Client: A tryptophan on one of the target's strands stands out at this site. The target is the bacterial transcriptional regulator AbiEi, a type IV antitoxin: MRQLLHSLYALASAERYLFTPEDLRGLLPELSDGAFKTLLSRADRSGLLRRVCRGLYVFEPAAPRDGLLLFHAAARLRANHFNYISLETALSDAGAISQVPISWLTVMSSARSSRIDCGRWGTLEFVHTRQQPADVAEHLQYDARCRLWRATTQLALRDMRATRRSMDLVAPDRMDGSSTDEPV

My starting design is a 68-residue minibinder: SKLERIRKRIKKMAAILETQRGIDLEGLIDDREKLIETLEEEKKDQSEEVKKLIDKLIELLEEEKKEE

Co-folded model of the target and the binder:
């Protein structure tokens, strides 16, 4: 435990505070698999290295506490895939949805659809898309705070229809994507 | 203009590739030949999904050259 925490205090920052088991395993190569799993369980109970979801841990002392952990988790979990903020999250941030579920992040992803319970941080939902980056690039803006590409209202509405999401909460005057296409 | 649209798409595709794969392309964005050479080298070790991204970016760079 002490060696793991020492390494994390040296490595972690506001830019790197989410770790996979593989990242953590690399810091402790001498442990057996059983001892490593036991150590991660103890670290989670300590409150310093908490499990966010399967395959992802937060080092709490370095976490920026800016409300963006789910966004950063999405980027880390699917780093090898194409992803962008879309659907209800993008529409809510653009003011096109009249009500917003708290702590629910929706992300279009080239990988398989999945709904991930992140406990106190909320729910992360990946929705599969076959769209290629070149086909949607004009409707994407990079959000450096979230570390994710973000859909315009037009693309987010198109994605809602393509994935058969409920449109009940979308403002009637926004149904055609007529708002500004530039997210914050 | 058509060239401005192509340049904007090139910059976005390069940025997507940079953020998705950690390939540093920002310093090369204005050197088309060097950028294509770097992309061809990087492609060798990539998944099929990333290879498709690289191929499309090279296609846009070649299209830009034709339109100059």
């Amino acid at each position: 435990m002490r060696q793991l925490l020492h390494s994390l205090y040296a490595l972690a920052s506001a830019e790197r505070y989410l770790f996979t088991p593989e990242d953590l395993r690399g810091l402790l190569p001498e442990l057996s698999d059983g001892a490593f799993k036991t150590l991660l369980s103890r670290a989670d109970r300590s409150g310093l290295l908490r499990r966010v979801c399967r395959g992802l841990y937060v080092f709490e002392p370095a976490a920026p506490r800016d409300g963006l952990l789910l966004f950063h988790a999405a980027a880390r979990l699917r780093a090898n895939h194409f992803n962008y903020i879309s659907l209800e999250t993008a529409l809510s941030d653009a003011g096109a949805i009249s009500q917003v579920p708290i702590s629910w992040l929706t992300v279009m992803s080239s990988a398989r659809s999945s709904r991930i319970d992140c406990g106190r941080w909320g729910t992360l939902e990946f929705v599969h898309t076959r769209q290629q980056p070149a086909d949607v690039a004009e409707h994407l803006q990079y959000d450096a705070r979230c570390r994710l590409w973000r859909a315009t209202t037009q693309l987010a509405l198109r994605d809602m229809r393509a994935t058969r999401r409920s449109m009940d909460l979308v403002a009637p005057d926004r149904m055609d994507g007529s708002s500004t296409d530039e997210p914050v | 203009s058509k060239l401005e649209r192509i340049r904007k798409r090139i910059k976005k595709m390069a940025a997507i590739l940079e953020t998705q794969r950690g390939i540093d392309l920002e310093g090369l964005i204005d050197d088309r030949e060097k950028l294509i050479e770097t992309l061809e080298e990087e492609k060798k070790d990539q998944s099929e999904e990333v290879k498709k991204l690289i191929d499309k970016l090279i296609e846009l760079l070649e299209e830009e050259k034709k339109e100059e």

How do they meet?

Consultant: Nothing here has been made or tested, so structures and binding effects alike are predictions. On the binder's first helix, Ile16 lies against that tryptophan, the target's Trp149, along with Phe82, Pro133 and Ala137. The binder's third helix reaches the target's Ser110, Pro133 and Ala134. Each variant is compared with the parent, the best design so far.

Client: Does M13L give the binder better affinity than the starting design has?

Consultant: Yes, far better predicted affinity. On the first helix, Met13 touches only the target's Ala134, while leucine also covers Pro133. A branched, less flexible side chain probably fits this small nonpolar patch more snugly. M13L is carried forward.

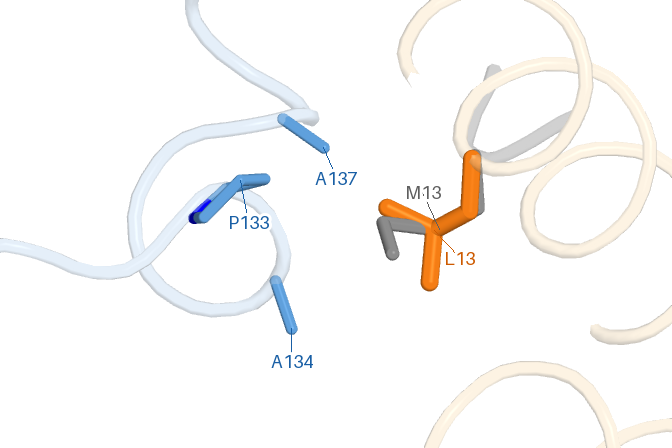
M13L beside the target's Pro133, Ala134 and Ala137, with the old side chain gray, the new one orange and target residues blue. Throughout, dashed lines are the polar contacts of just the one model drawn; the description keeps to bonds found in a majority of the models.

Client: Would L13I be a step backward?

Consultant: Yes, predicted binding worsens. Isoleucine keeps the target's Ala134 but loses Pro133, and the binder's Lys12 loses a hydrogen bond to the backbone of the target's Ala137. Branching nearer the backbone may disturb how the helix sits. Leu13 stays.

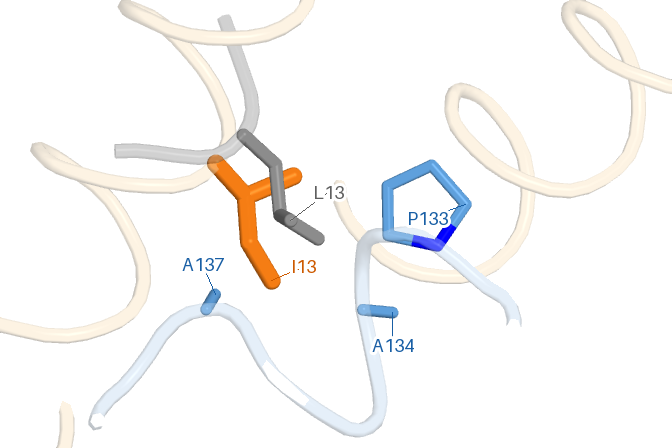
L13I with the target's Pro133, Ala134 and Ala137.

Client: Explain briefly how R21W changes binding.

Consultant: It boosts modelled binding. Arg21, on the first helix, only hydrogen-bonds to the target's Asn80. Tryptophan bonds to that residue's backbone and rests against Asn80, His81 and Phe82, so its broad ring seems to suit this loop. The binder's Gln20 also trades its packing for hydrogen bonds to the loop's backbone. This variant becomes the parent.

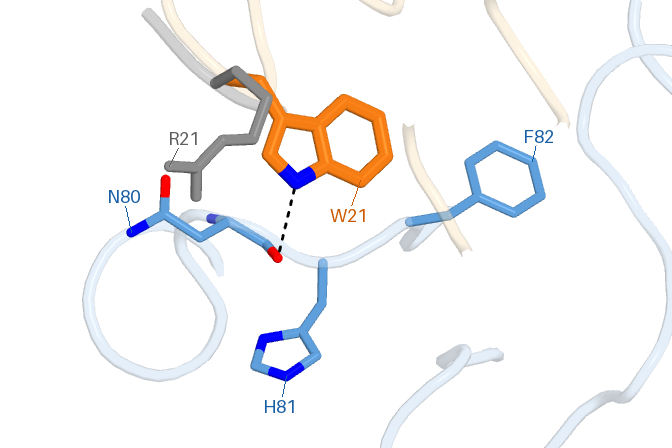
R21W at the target's Asn80, His81 and Phe82.

Client: In your opinion, does E40K push affinity up or down?

Consultant: Neither direction, the prediction suggests. Position 40, on the second helix, has no lasting target contact with either charge. A salt bridge appears elsewhere, between the binder's Arg5 and the target's Glu138, without evident benefit. The parent stands.

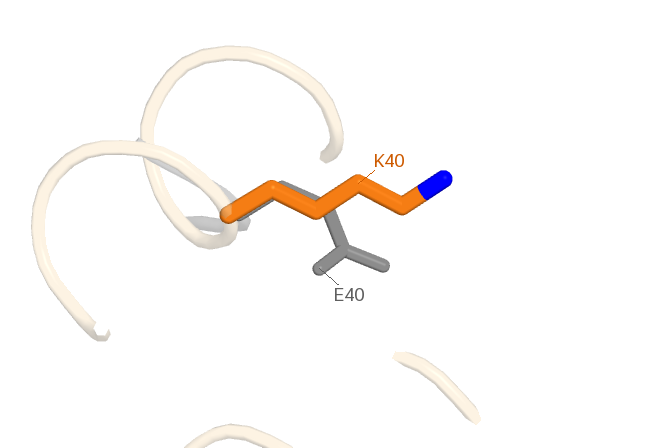
E40K, with no target residue near enough to show.

Client: How does D45E change affinity?

Consultant: It probably leaves it unchanged, by the prediction. This second-helix position keeps its charge and still doesn't engage the target. The same Arg5 salt bridge appears, again without a gain, and the mutation is not kept.

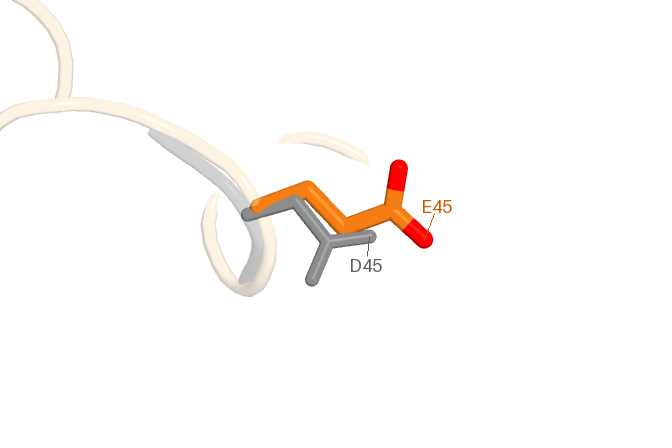
D45E, with no target residue close enough to draw.

Client: Does I16R improve on the parent's affinity?

Consultant: No, predicted affinity is far poorer, and the binder has no reliable placement. Ile16 sits among the target's Phe82, Pro133 and Trp149. Burying a long, charged side chain among those rings is likely to be costly, so Ile16 remains.

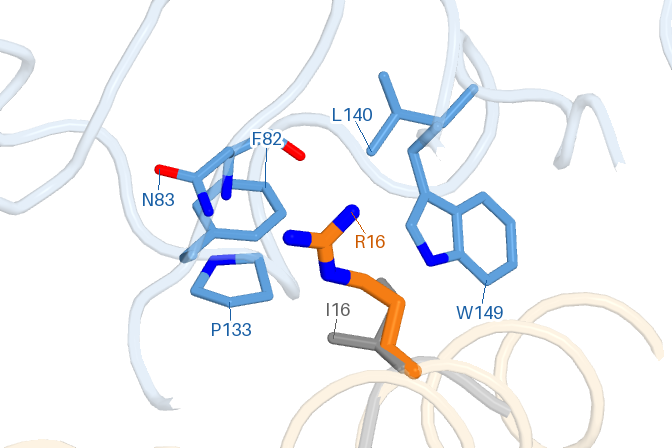
I16R laid onto the parent's pose, near the target's Phe82, Pro133 and Trp149.

Client: Would K12E/I16N/Q20K set the binder back?

Consultant: Yes, predicted binding worsens greatly, and how the binder would sit becomes uncertain. In the parent, Lys12 hydrogen-bonds to the target's backbone at Ala137 and Leu140, Ile16 supplies nonpolar packing, and Gln20 bonds to the backbone at Asn80 and His81. All three first-helix positions change together, so none can take the blame alone. The variant is dropped.

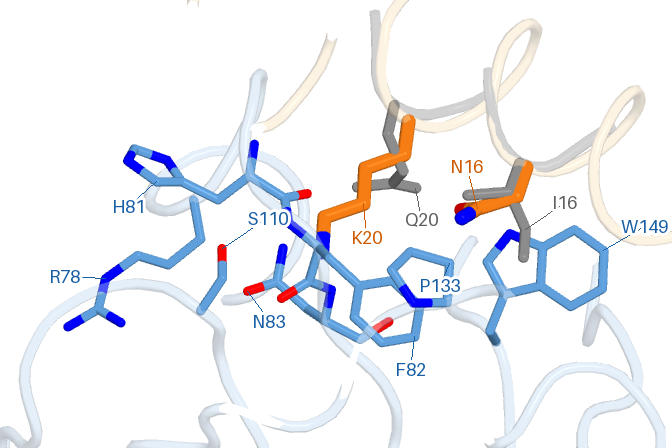
Q20K and I16N laid onto the parent's pose, near the target's His81, Phe82, Pro133 and Trp149.

Client: What does L53F do to binding?

Consultant: It erodes computed binding severely. Phenylalanine on the third helix still touches the target's Pro133, as leucine does. However, the binder's Leu13 and Ile16 both lose that proline, and Ile16 also loses the target's Phe82. The bulkier ring may crowd its neighbors out of place. Leu53 stays.

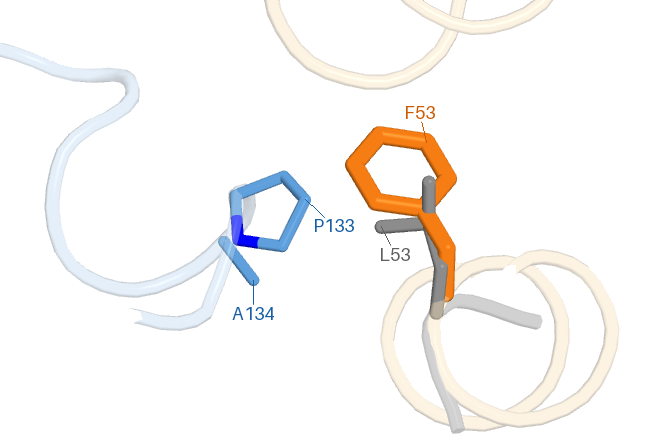
L53F beside the target's Pro133 and Ala134.

Client: Does K12E alone send affinity up or down?

Consultant: Down, in the prediction. Glutamate still touches the target's Ala137 but loses lysine's hydrogen bonds to the Ala137 and Leu140 backbone. Lysine can donate to backbone carbonyls and glutamate cannot, which plausibly explains the loss. The target's nearby Glu138 may also repel it. The parent keeps Lys12.

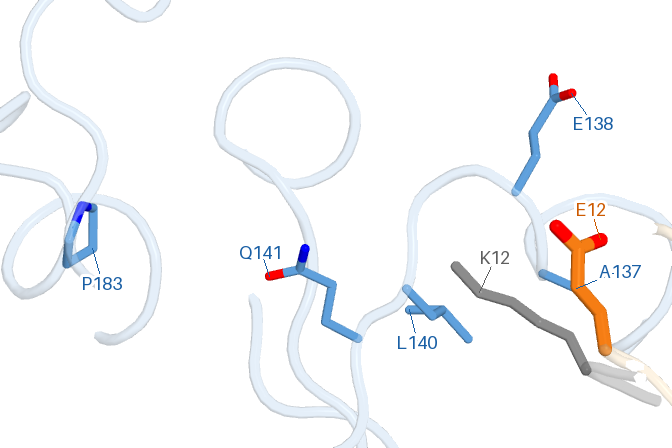
K12E near the target's Ala137, Glu138 and Leu140.

Client: How does Q20Y affect affinity?

Consultant: It probably lowers it, and the predicted drop is large. Tyrosine lies against the target's His81, Phe82, Asn83 and Trp149 and bonds to the Asn83 backbone. Yet the hydrogen bonds to Asn80 and His81 disappear, the binder's Leu13 and Ile16 leave the target's Pro133, and its Thr19 leaves Tyr142. The ring seems to win its contacts by displacing the helix. Gln20 is retained.

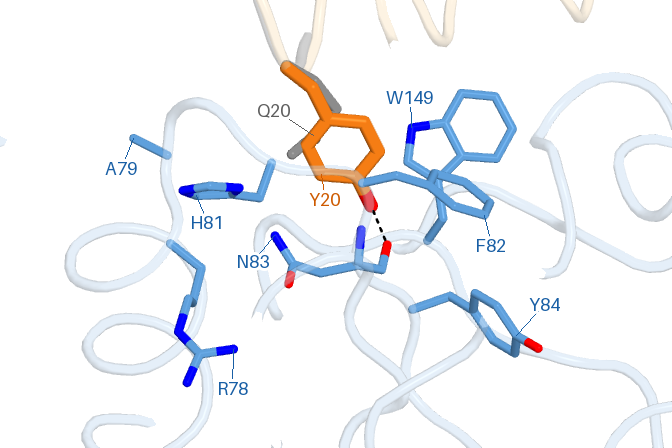
Q20Y among the target's His81, Phe82, Asn83 and Trp149.

Client: Does L53E give better affinity than the parent has?

Consultant: No, far poorer predicted affinity, with no dependable binding arrangement. Leucine covers the target's Pro133, whose nonpolar ring offers a carboxylate nothing in return for shedding water. Together with L53F, this suggests that both size and polarity matter here. The parent is unchanged.

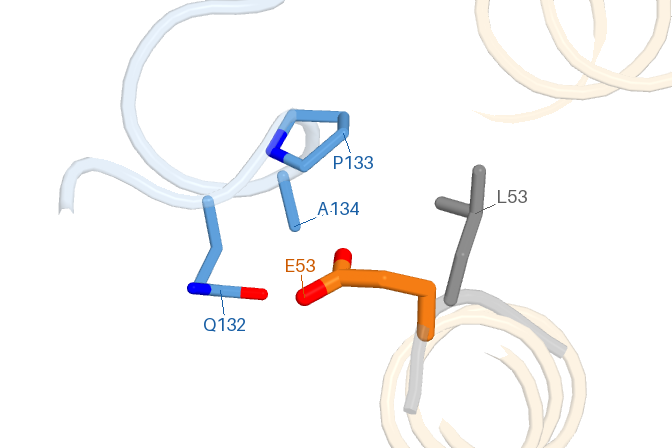
L53E laid onto the parent's pose, beside the target's Gln132, Pro133 and Ala134.

Client: Would W21F/L53I/E62K be a step backward?

Consultant: No, more like standing still in predicted binding. Phe21 keeps the packing on the target's Asn80, His81 and Phe82, though not tryptophan's hydrogen bond. Ile53 still meets the target's Pro133, and position 62, on the third helix, makes no persistent contact either way. These similar shapes look tolerated together, but their effects could offset one another. None is carried forward.

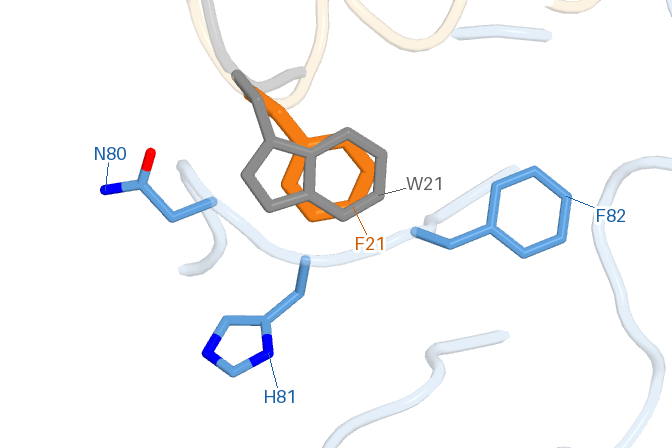
W21F at the target's Asn80, His81 and Phe82.

Client: How does I16L change binding?

Consultant: It leaves modelled binding about as is. Leucine holds the target's Phe82 and Trp149, although it and the binder's Leu13 both lose Pro133. Nonpolar contact with the aromatic rings may be what matters most at position 16, and evidently not every lost proline contact is costly. Ile16 stays.

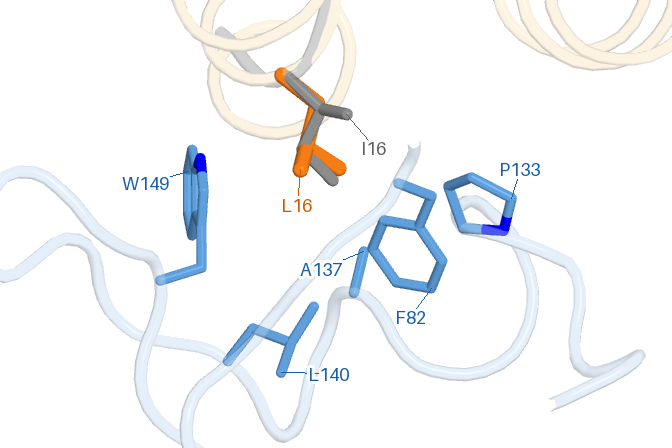
I16L among the target's Phe82, Pro133 and Trp149.

Client: What is your view of R9L/A15G/L35M, up or down?

Consultant: Up, as computed. On the first helix, Arg9 gives up a hydrogen bond to the target's Ala134 backbone, and leucine only grazes Ala134, Ala137 and Glu138. Gly15 merely brushes the target's Trp149, where alanine sat against it. Position 35, on the second helix, has no regular target contact before or after. The contacts don't explain the gain, and no single mutation can be credited. All three enter the parent.

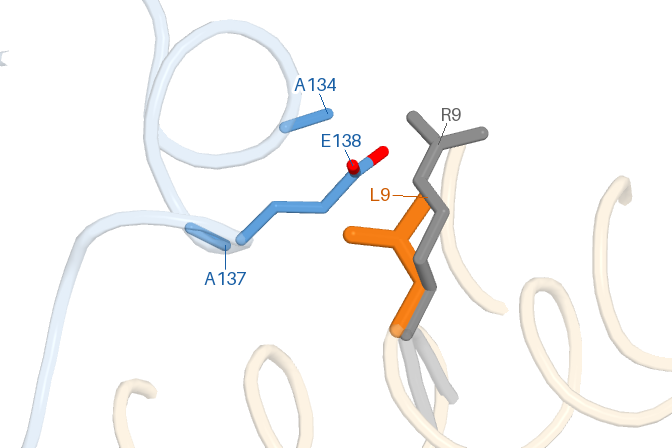
R9L near the target's Ala134, Ala137 and Glu138.

Client: How does W21R change affinity?

Consultant: It probably lowers it sharply, and the prediction no longer places the binder with confidence. Restoring arginine removes the ring that covers the target's Asn80, His81 and Phe82, which again argues for an aromatic there. Earlier designs do dock with Arg21, so the size of the loss may depend on the intervening mutations. Trp21 stays.

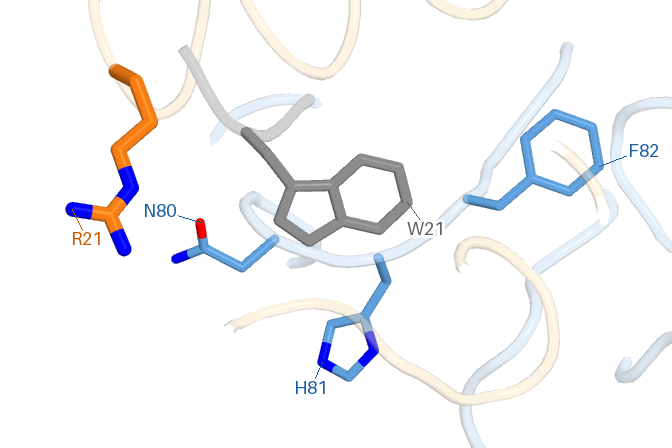
W21R laid onto the parent's pose, at the target's Asn80, His81 and Phe82.

Client: Which design comes out best overall?

Consultant: The one carrying R9L/M13L/A15G/R21W/L35M, with a confidently modelled interface and far better predicted binding than the start: SKLERIRKLIKKLAGILETQWGIDLEGLIDDREKMIETLEEEKKDQSEEVKKLIDKLIELLEEEKKEE

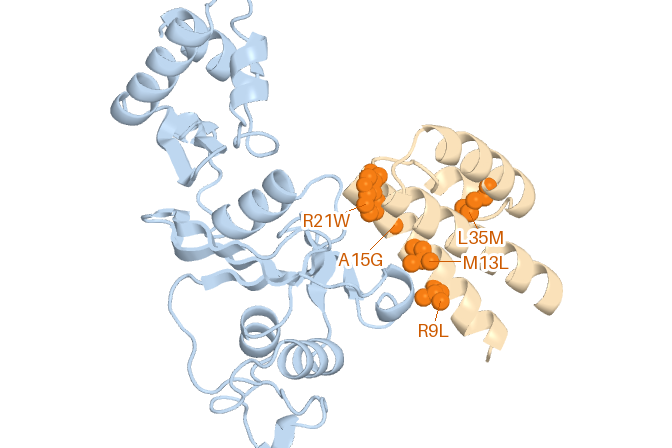
The final complex, with the target pale blue, the binder pale orange and side chains that differ from the start as orange spheres.

Client: So what does this target want from a binder?

Consultant: The predictions favor a closely fitted nonpolar center. That means leucine at binder position 13 over the target's Pro133 and Ala134, isoleucine or leucine at 16 against Phe82 and Trp149, and leucine, or perhaps isoleucine, at 53 on Pro133. At 21 they favor an aromatic against the loop from Asn80 to Phe82, with tryptophan best supported.

Around that center, they favor the binder's Lys12 and Gln20, both hydrogen-bonded to target backbone. Its Thr19 bonds to the target's Trp149 and its Glu49 to Ser110, though neither is varied here.

They disfavor charge at 16 or 53, glutamate at 12, isoleucine at 13, arginine at 21, and bulky rings at 20 or 53, where fit seems to matter more than added surface. The mutations at 40 and 45, away from the target, offer no predicted gain.